The target was the bacterial Immunity protein 53.

Target sequence: MSLIKKIQNWYVNQCDGGWEHEFGITIESLDNPGWKVVIPLERTSCEKKEFNIVDIERSENDWIRCEVRDLKFYGYGGSENLEEIMSIFINYAYIE

Starting nanobody, numbered sequentially along the chain: QVQLVESGGGLVQAGGSLRLSCAASGSSYVPLAMGWYRQAPGKQRELVAAITVQGVTNYADSVKGRFTISRGNAKNTVYLQMNSLSVEDTAVYYCAAAGLSGVVDLSDESSYDYWGQGTQVTVSS

Predicted starting complex, target first:
């Protein structure tokens, strides 16, 4: 199953008729260049899951920082790191 | 492209300890999981221990309490501390790492995209 389908499946599993109207997932590009991903965790399967900060710098354009705060997943990275950010989220969401 | 290099194997007396190390080189991403499998002569390869980028671990029942897995995410390195070794622990130990397609089940060999060449551990009585 592709990463995109795993993200889609996670999203569908959180939808209950209310959550998807109140909250939204955002993926946006940054002018650094880079990526910012915000995924709300309130009233999801991840609400009470611990997240250990992932903070890795390889070069100016190859870096990631992922954290959970205020019941949201925040993923930041360089221009080539979007797949890595989303993979870290999916691994966190599905690993018990 | 990703290459896994194991070290730390060797000959040890029963009751002794060894520490295995594995580094993933050539990776442009943090492995979502890393782990150790082993294969003894005449047996199928089996999980020993695995750990996710978040630090969630899975151990084979036969090694719980004796072996400890740890990892360094920034250096893409995984370690296996093996204590209280017995002759039944004699095997080739293989390092394994998952790619970006994600690991959902740490005990499933198909979750690991990259494998090392293996390092021999021999426990003498």
């Amino acid at each position: 199953m592709s990463l995109i389908k795993k993200i889609q499946n996670w999203y569908v599993n959180q939808c209950d008729g209310g959550w998807e109207h109140e909250f939204g997932i955002t993926i946006e590009s940054l002018d650094n260049p880079g990526w910012k991903v915000v995924i709300p965790l309130e009233r999801t399967s991840c609400e009470k899951k611990e997240f250990n900060i992932v903070d890795i710098e390889r070069s100016e354009n190859d870096w990631i920082r992922c954290e959970v705060r205020d019941l949201k997943f925040y993923g930041y990275g360089g221009s080539e790191n979007l797949e890595e950010i989303m993979s870290i989220f999916i691994n966190y969401a599905y690993i018990e | 492209q990703v290459q896994l290099v194991e070290s730390g194997g060797g000959l040890v007396q029963a009751g002794g300890s060894l520490r295995l190390s594995c580094a993933a080189s050539g990776s442009s991403y943090v492995p979502l999981a890393m782990g150790w499998y082993r294969q003894a002569p005449g047996k199928q390869r089996e999980l020993v221990a695995a750990i996710t980028v978040q630090g969630v671990t899975n151990y084979a029942d036969s090694v719980k309490g004796r072996f400890t897995i740890s990892r360094g995410n920034a250096k893409n390195t995984v370690y296996l501390q093996m204590n209280s070794l017995s002759v039944e622990d004699t095997a080739v130990y293989y390092c394994a790492a998952a790619g970006l397609s994600g690991v959902v089940d740490l005990s499933d060999e198909s979750s690991y995209d990259y494998w090392g060449q293996g390092t021999q551990v021999t426990v003498s009585s």

Every structure described here, and every gain, loss or lack of change, was computed rather than measured.

## Step 1: Thr52→Met/Gln54→His

In the binder's CDR2, Thr52 rested against the target's Ile95, while Gln54 lay on the target's Phe51 and Asn52 and hydrogen-bonded with the latter. Replacing both was predicted to be severely damaging. No reliable binding arrangement emerged, so the cause is uncertain; methionine may have been too long, or histidine unable to reproduce glutamine's bonding.

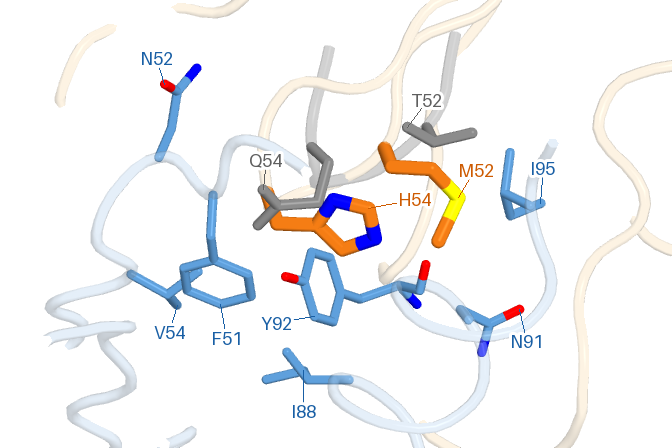
Thr52→Met/Gln54→His near the target's Phe51, Asn52 and Ile95, with old side chains gray, new ones orange and target residues blue. In every panel, a dashed line is a polar contact in that particular model; some don't hold up in repeat predictions, and the text doesn't count them.

## Step 2: Tyr29→Leu/Val56→Asp

Tyr29 in CDR1 leaned on the target's Glu84, and Val56 in CDR2 on its Ile95. The edits were predicted to be highly damaging, and the binder could not be placed with confidence. A carboxylate would plausibly suit nonpolar Ile95 poorly, though losing the aromatic ring may also have mattered.

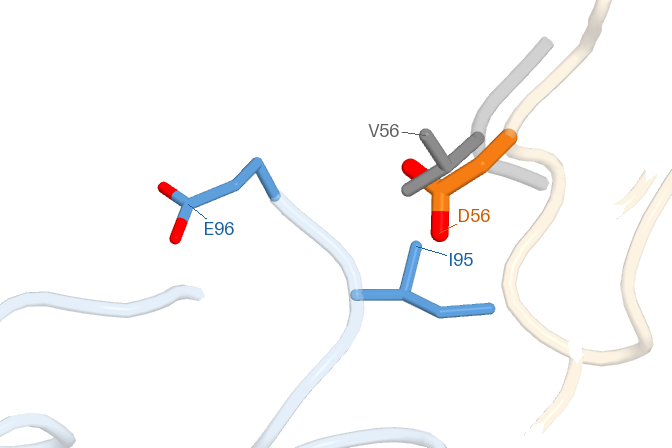
Val56→Asp beside the target's Ile95 and Glu96.

## Step 3: Leu100→Tyr/Gly102→Asp

In CDR3, Leu100 covered Glu83, Glu84 and Ser87 of a target helix, its backbone hydrogen-bonding to Ser87, while Gly102 grazed the target's Lys6. The prediction was strongly damaging. Asp102 formed a salt bridge with Lys6, but Tyr100 retained only Glu83. Despite new packing elsewhere, the binder's Gln54 also lost part of its hold on the target's Asn52. The ion pair apparently could not offset these losses.

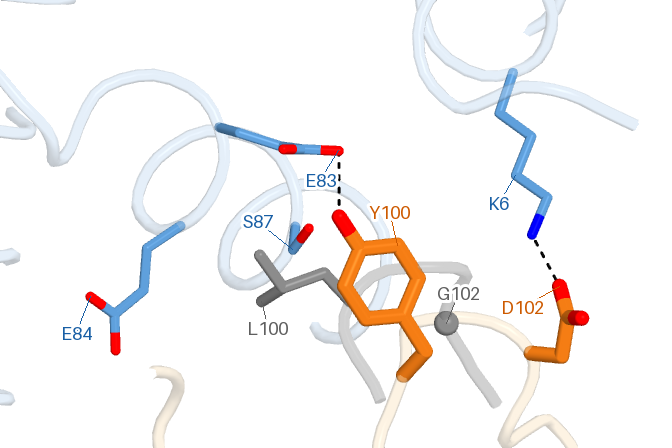
Leu100→Tyr/Gly102→Asp with the target's Lys6, Glu83, Glu84 and Ser87.

## Step 4: Thr52→Ser/Leu100→Ile

This step trimmed a methyl group from Thr52, which touched the target's Ile95, and moved the branch point of Leu100, which covered its Glu83, Glu84 and Ser87. The pair was predicted to be advantageous and was carried forward. Ser52 only brushed the target's Asn91 and Ile95, and Ile100 sat on Glu83 and Ser87. In CDR1, Tyr29 gained a hydrogen bond to the target's Glu80 backbone and Val30 settled against Glu84, suggesting a better overall seating.

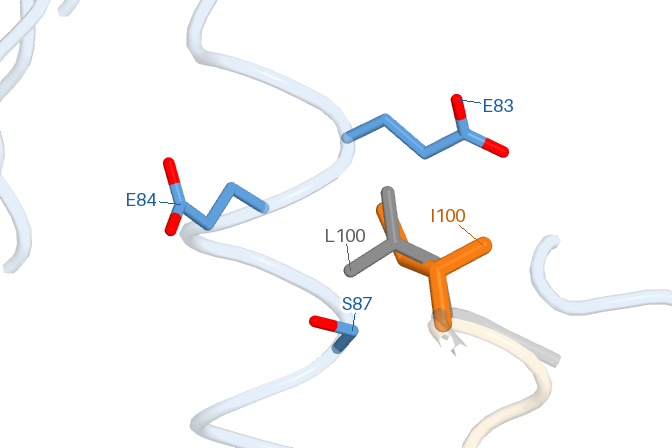
Leu100→Ile against the target's Glu83, Glu84 and Ser87.

## Step 5: Ser52→Lys/Ile100→Arg

Long, positive side chains replaced Ser52, near the target's Asn91 and Ile95, and Ile100, on its Glu83 and Ser87. Relative to the best design so far, this was predicted to be very damaging. The binder shifted, with Lys52 bonding to the Asn91 backbone. Arg100 made salt bridges to the target's Asp62 and Glu84 but pressed against its like-charged Arg58, and CDR1 lost hydrogen bonds to the target's Glu80 and Glu84. Repulsion and displacement probably outweighed the new attractions.

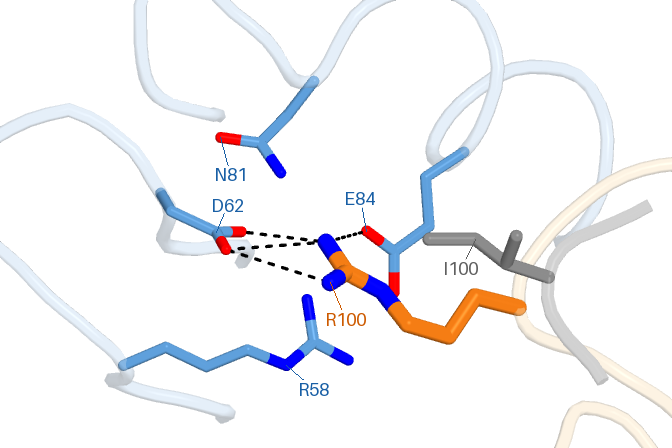
Ile100→Arg among the target's Arg58, Asp62 and Glu84, with the old binder overlaid on the new pose.

## Step 6: Ser28→Glu/Tyr29→Asn/Gly102→Leu

The backbone of Ser28 bonded to the target's Arg58, Tyr29 engaged its Glu80, Glu83 and Glu84, and Gly102 skimmed its Lys6, Ile90 and Asn91. Together the edits were predicted to be damaging. Leu102 reached the target's Leu3, Lys6 and Ser87, but Glu28 lost the backbone bond and Asn29 kept only Glu84. The losses in CDR1 may have exceeded any gain in CDR3.

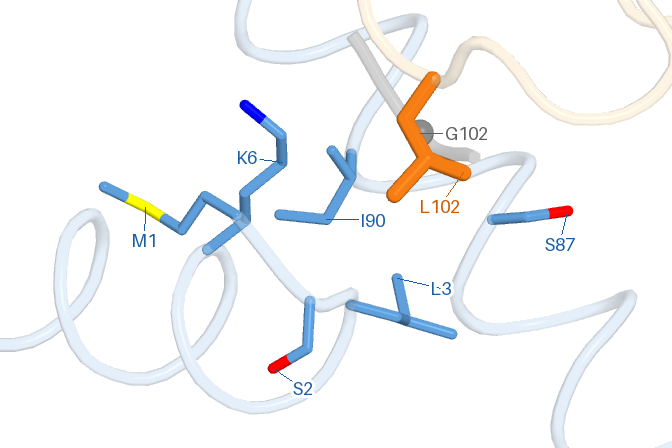
Gly102→Leu near the target's Leu3, Lys6 and Ser87.

## Step 7: Val53→Tyr/Gln54→Leu

In CDR2, Val53 touched the target's Ile88, and Gln54 lay against its Phe51, Asn52 and Tyr92. A severely damaging effect was predicted, with no trustworthy model of the complex. Leucine cannot supply glutamine's side-chain hydrogen bond to the Asn52 backbone, and tyrosine may have been too large for valine's place.

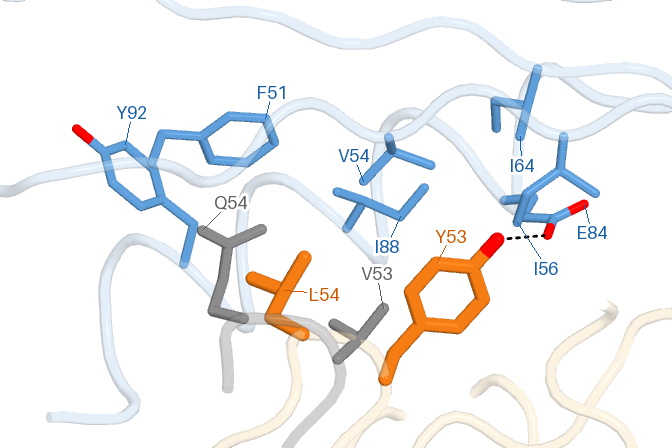
Val53→Tyr/Gln54→Leu with the target's Phe51, Ile88 and Tyr92.

## Step 8: Ser52→Trp/Gly102→Ala

Both original residues made only glancing contact, Ser52 with the target's Asn91 and Ile95, and Gly102 with its Lys6, Ile90 and Asn91. Enlarging them was predicted to be highly damaging, and the binder found no dependable position. Light contact need not mean spare room: the indole may not have fitted, or CDR3 may have needed glycine's flexibility.

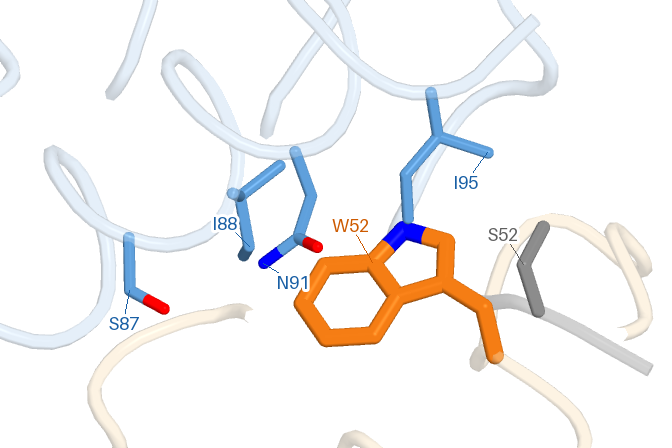
Ser52→Trp near the target's Ile88, Asn91 and Ile95.

## Step 9: Val30→Ile/Leu32→Gln/Ser101→Ala

In CDR1, Val30 met the target's Ile56 and Glu84, and Leu32 its Ser87, Ile88 and Asn91; in CDR3, the Ser101 backbone bonded to the target's Lys6. Predicted to be advantageous, all three edits entered the best design so far. Ile30 kept valine's contacts and added Ile88, Gln32 preserved leucine's packing while hydrogen-bonding to Asn91, and Ala101 scarcely met the target. Fuller nonpolar contact and an amide suited to a partly polar helix face are likely reasons, although no edit was tested alone.

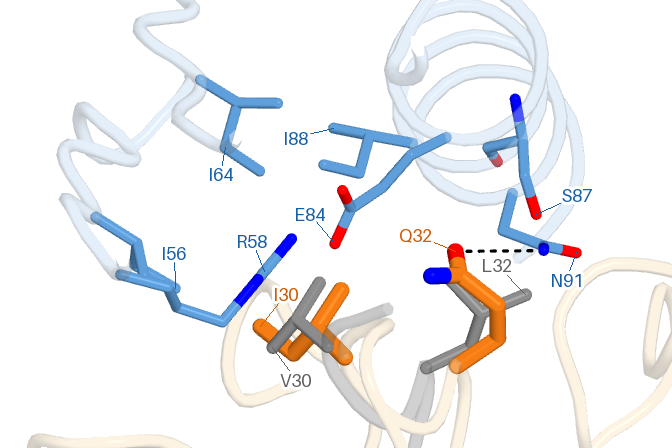
Val30→Ile/Leu32→Gln against the target's Ile56, Ser87, Ile88 and Asn91.

## Step 10: Ile100→Leu/Ala101→Ser

Ile100 now lay on the target's Glu83, Glu84 and Ser87, with a backbone bond to Ser87, and Ala101 grazed its Met1 and Lys6. Restoring the starting residues was predicted to be tolerated, with no net change, and the edits were not kept. Leu100 covered the same residues without that bond, and Ser101 stayed peripheral. The two aliphatic isomers seemed largely interchangeable here.

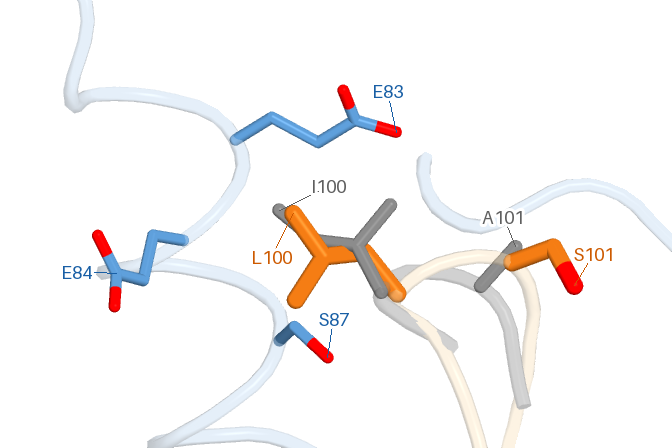
Ile100→Leu/Ala101→Ser with the target's Glu83, Glu84 and Ser87.

## Step 11: Pro31→Leu/Gly55→Glu

Neither Pro31 in CDR1 nor Gly55 in CDR2 touched the target consistently. Their replacement was predicted to be advantageous, and both edits were retained. The new residues made no lasting contact either, and the binder's Tyr29 lost its bond to the target's Glu80, so the contacts did not explain the gain. Altered loop conformation is one possibility.

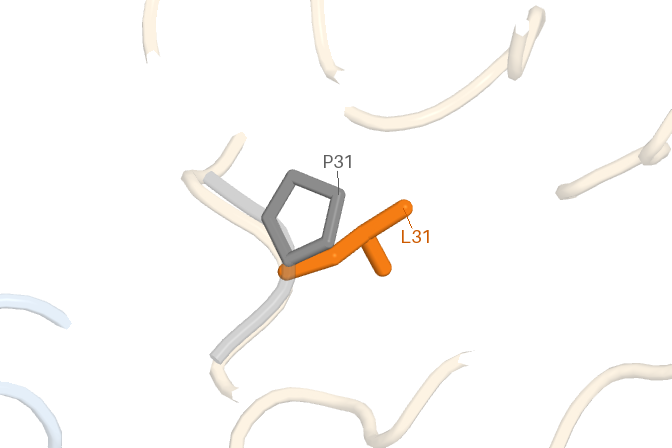
Pro31→Leu, with no target residue near enough to draw.

## Step 12: Tyr29→Lys/Asp105→Ser/Leu106→Tyr

Tyr29 rested on the target's Glu84; in CDR3, Asp105 brushed the target's Ile95 and Leu106 lay against it. This combination was predicted to be strongly damaging. Lys29 still touched Glu84, though without a salt bridge, Tyr106 still met Ile95, and Ser105 had no stable partner. Such small differences left the large setback unexplained.

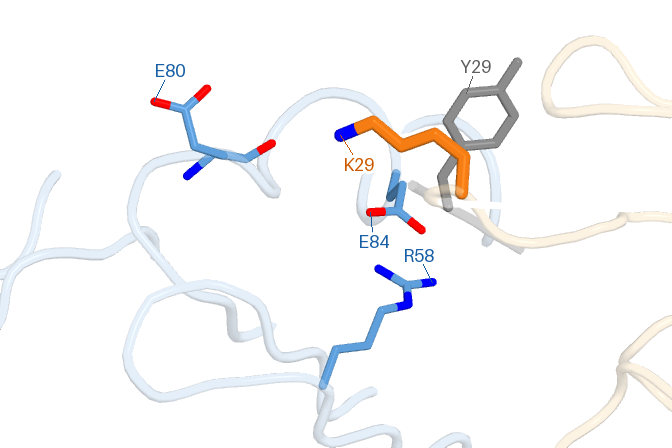
Tyr29→Lys near the target's Arg58, Glu80 and Glu84.

## Step 13: Gln54→Asn/Val104→Gln

Gln54 spanned the target's Phe51, Asn52 and Tyr92, while Val104 in CDR3 sat against its Lys6 and Tyr94. The predicted effect was very damaging. Asn54 kept Phe51 and its own backbone bond to Asn52, but lost Tyr92 and the side-chain bond to the Asn52 backbone. Gln104 held only Tyr94. Asparagine, one methylene shorter, probably lacked the reach, though the polar Gln104 may have contributed.

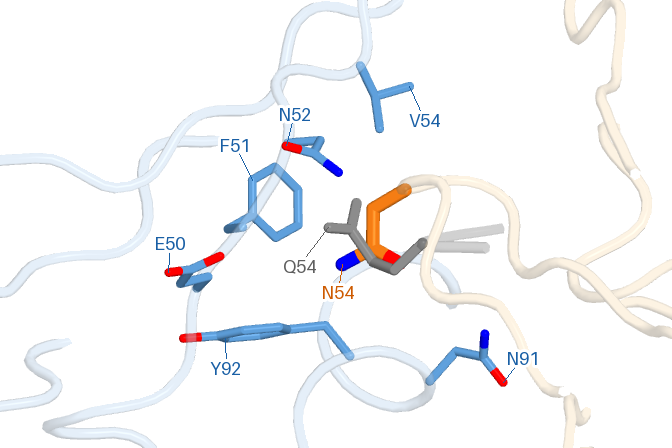
Gln54→Asn beside the target's Phe51, Asn52 and Tyr92.

## Step 14: Ser28→Met/Asp105→Phe

Hydrophobic residues replaced Ser28, whose backbone bonded to the target's Arg58, and Asp105, at the edge of its Ile95. The exchange was predicted to be damaging. Met28 kept the backbone bond, and Phe105 made no consistent contact. Hydrogen bonds appeared elsewhere, so the contacts offered no clear cause; leaving nonpolar groups exposed may have been costly.

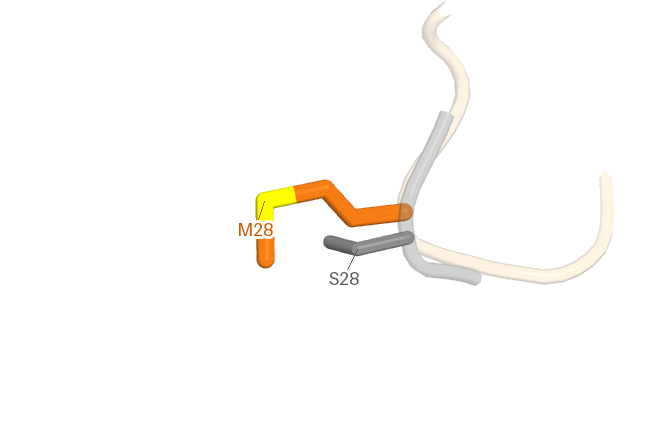
Ser28→Met, with no target residue within drawing distance.

## Step 15: Val56→Ile/Leu106→Asp

The binder's Val56 and Leu106 both leaned on the target's Ile95. The edits were predicted to be tolerated but neutral, leaving the best design so far unchanged. Both new residues maintained that contact, and Ile56 also reached the target's Glu96. Small gains perhaps balanced the loss of packing between the binder's Ile100 and the target's Ser87.

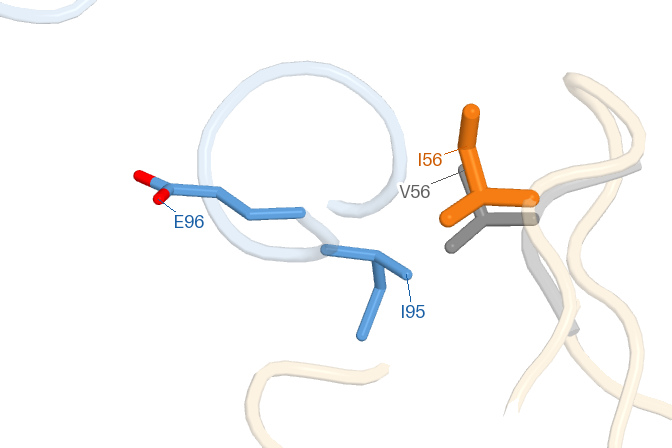
Val56→Ile beside the target's Ile95 and Glu96.

## Step 16: Ser52→Thr/Val104→Phe

By now Ser52 rested on the target's Ile95, and Val104 on its Lys6 and Tyr94. Adding bulk at both was predicted to be damaging. The new residues kept those partners, but the binder's Gln54 lost its backbone bond to the target's Asn52, and Leu106 in CDR3 parted from Ile95. The larger side chains may have nudged their neighbours out of place.

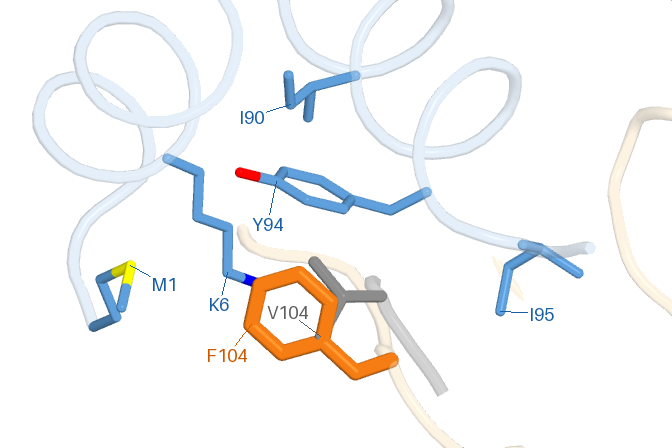
Val104→Phe among the target's Lys6, Tyr94 and Ile95.

## Step 17: Val56→Leu/Val103→Thr

Val56 touched the target's Ile95, while Val103 in CDR3 skirted its Lys6, Ile90, Asn91, Tyr94 and Ile95. A damaging effect was predicted. Leu56 met Ile95 and the adjacent Glu96, and the Thr103 backbone bonded to Asn91, so the contacts did not account for the decline.

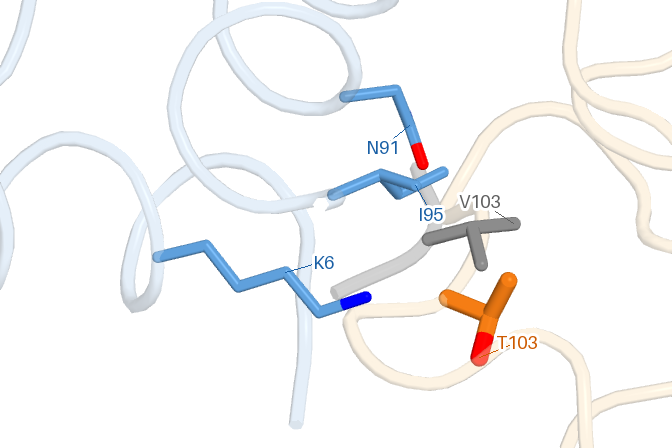
Val103→Thr near the target's Lys6, Asn91 and Ile95.

## The final design and what the target favored

The best design overall came from step 11 and carried Val30→Ile/Pro31→Leu/Leu32→Gln/Thr52→Ser/Gly55→Glu/Leu100→Ile/Ser101→Ala. Together these edits were predicted to be highly advantageous over the start, and the interface was modelled with confidence.

Final sequence: QVQLVESGGGLVQAGGSLRLSCAASGSSYILQAMGWYRQAPGKQRELVAAISVQEVTNYADSVKGRFTISRGNAKNTVYLQMNSLSVEDTAVYYCAAAGIAGVVDLSDESSYDYWGQGTQVTVSS

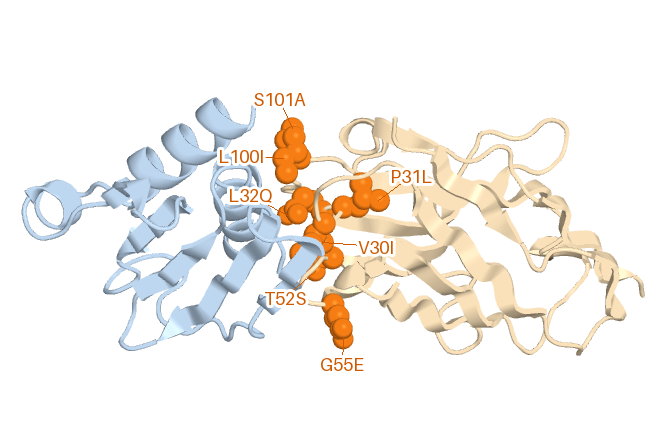
The final complex, with the target pale blue, the binder pale orange and side chains that differ from the start as orange spheres.

The predictions favored a binder fitted closely along the target's largely helical stretch from Glu83 to Ile95. Medium aliphatic side chains suited binder position 30 (isoleucine, against the target's Ile56) and position 100 (isoleucine or leucine, over its Glu83, Glu84 and Ser87), with tyrosine retained at 29. Glutamine, able both to pack and to hydrogen-bond, suited position 32, facing the target's Ser87, Ile88 and Asn91, and position 54, facing its Phe51, Asn52 and Tyr92.

Compact residues were preferred at other binder sites: serine at 52 and valine or isoleucine at 56, around the target's Ile95; valine at 104, against its Lys6 and Tyr94; and glycine at 102. The target's charged Lys6 and Arg58 were hydrogen-bonded by the binder's backbone, and the final interface included no salt bridge.

The predictions disfavored designs that enlarged binder positions 52 or 102, replaced Tyr29 or Gln54, or put aspartate at 56 or tyrosine or arginine at 100, even when new salt bridges formed. Because edits always came in groups, each of these single-position preferences remains an inference.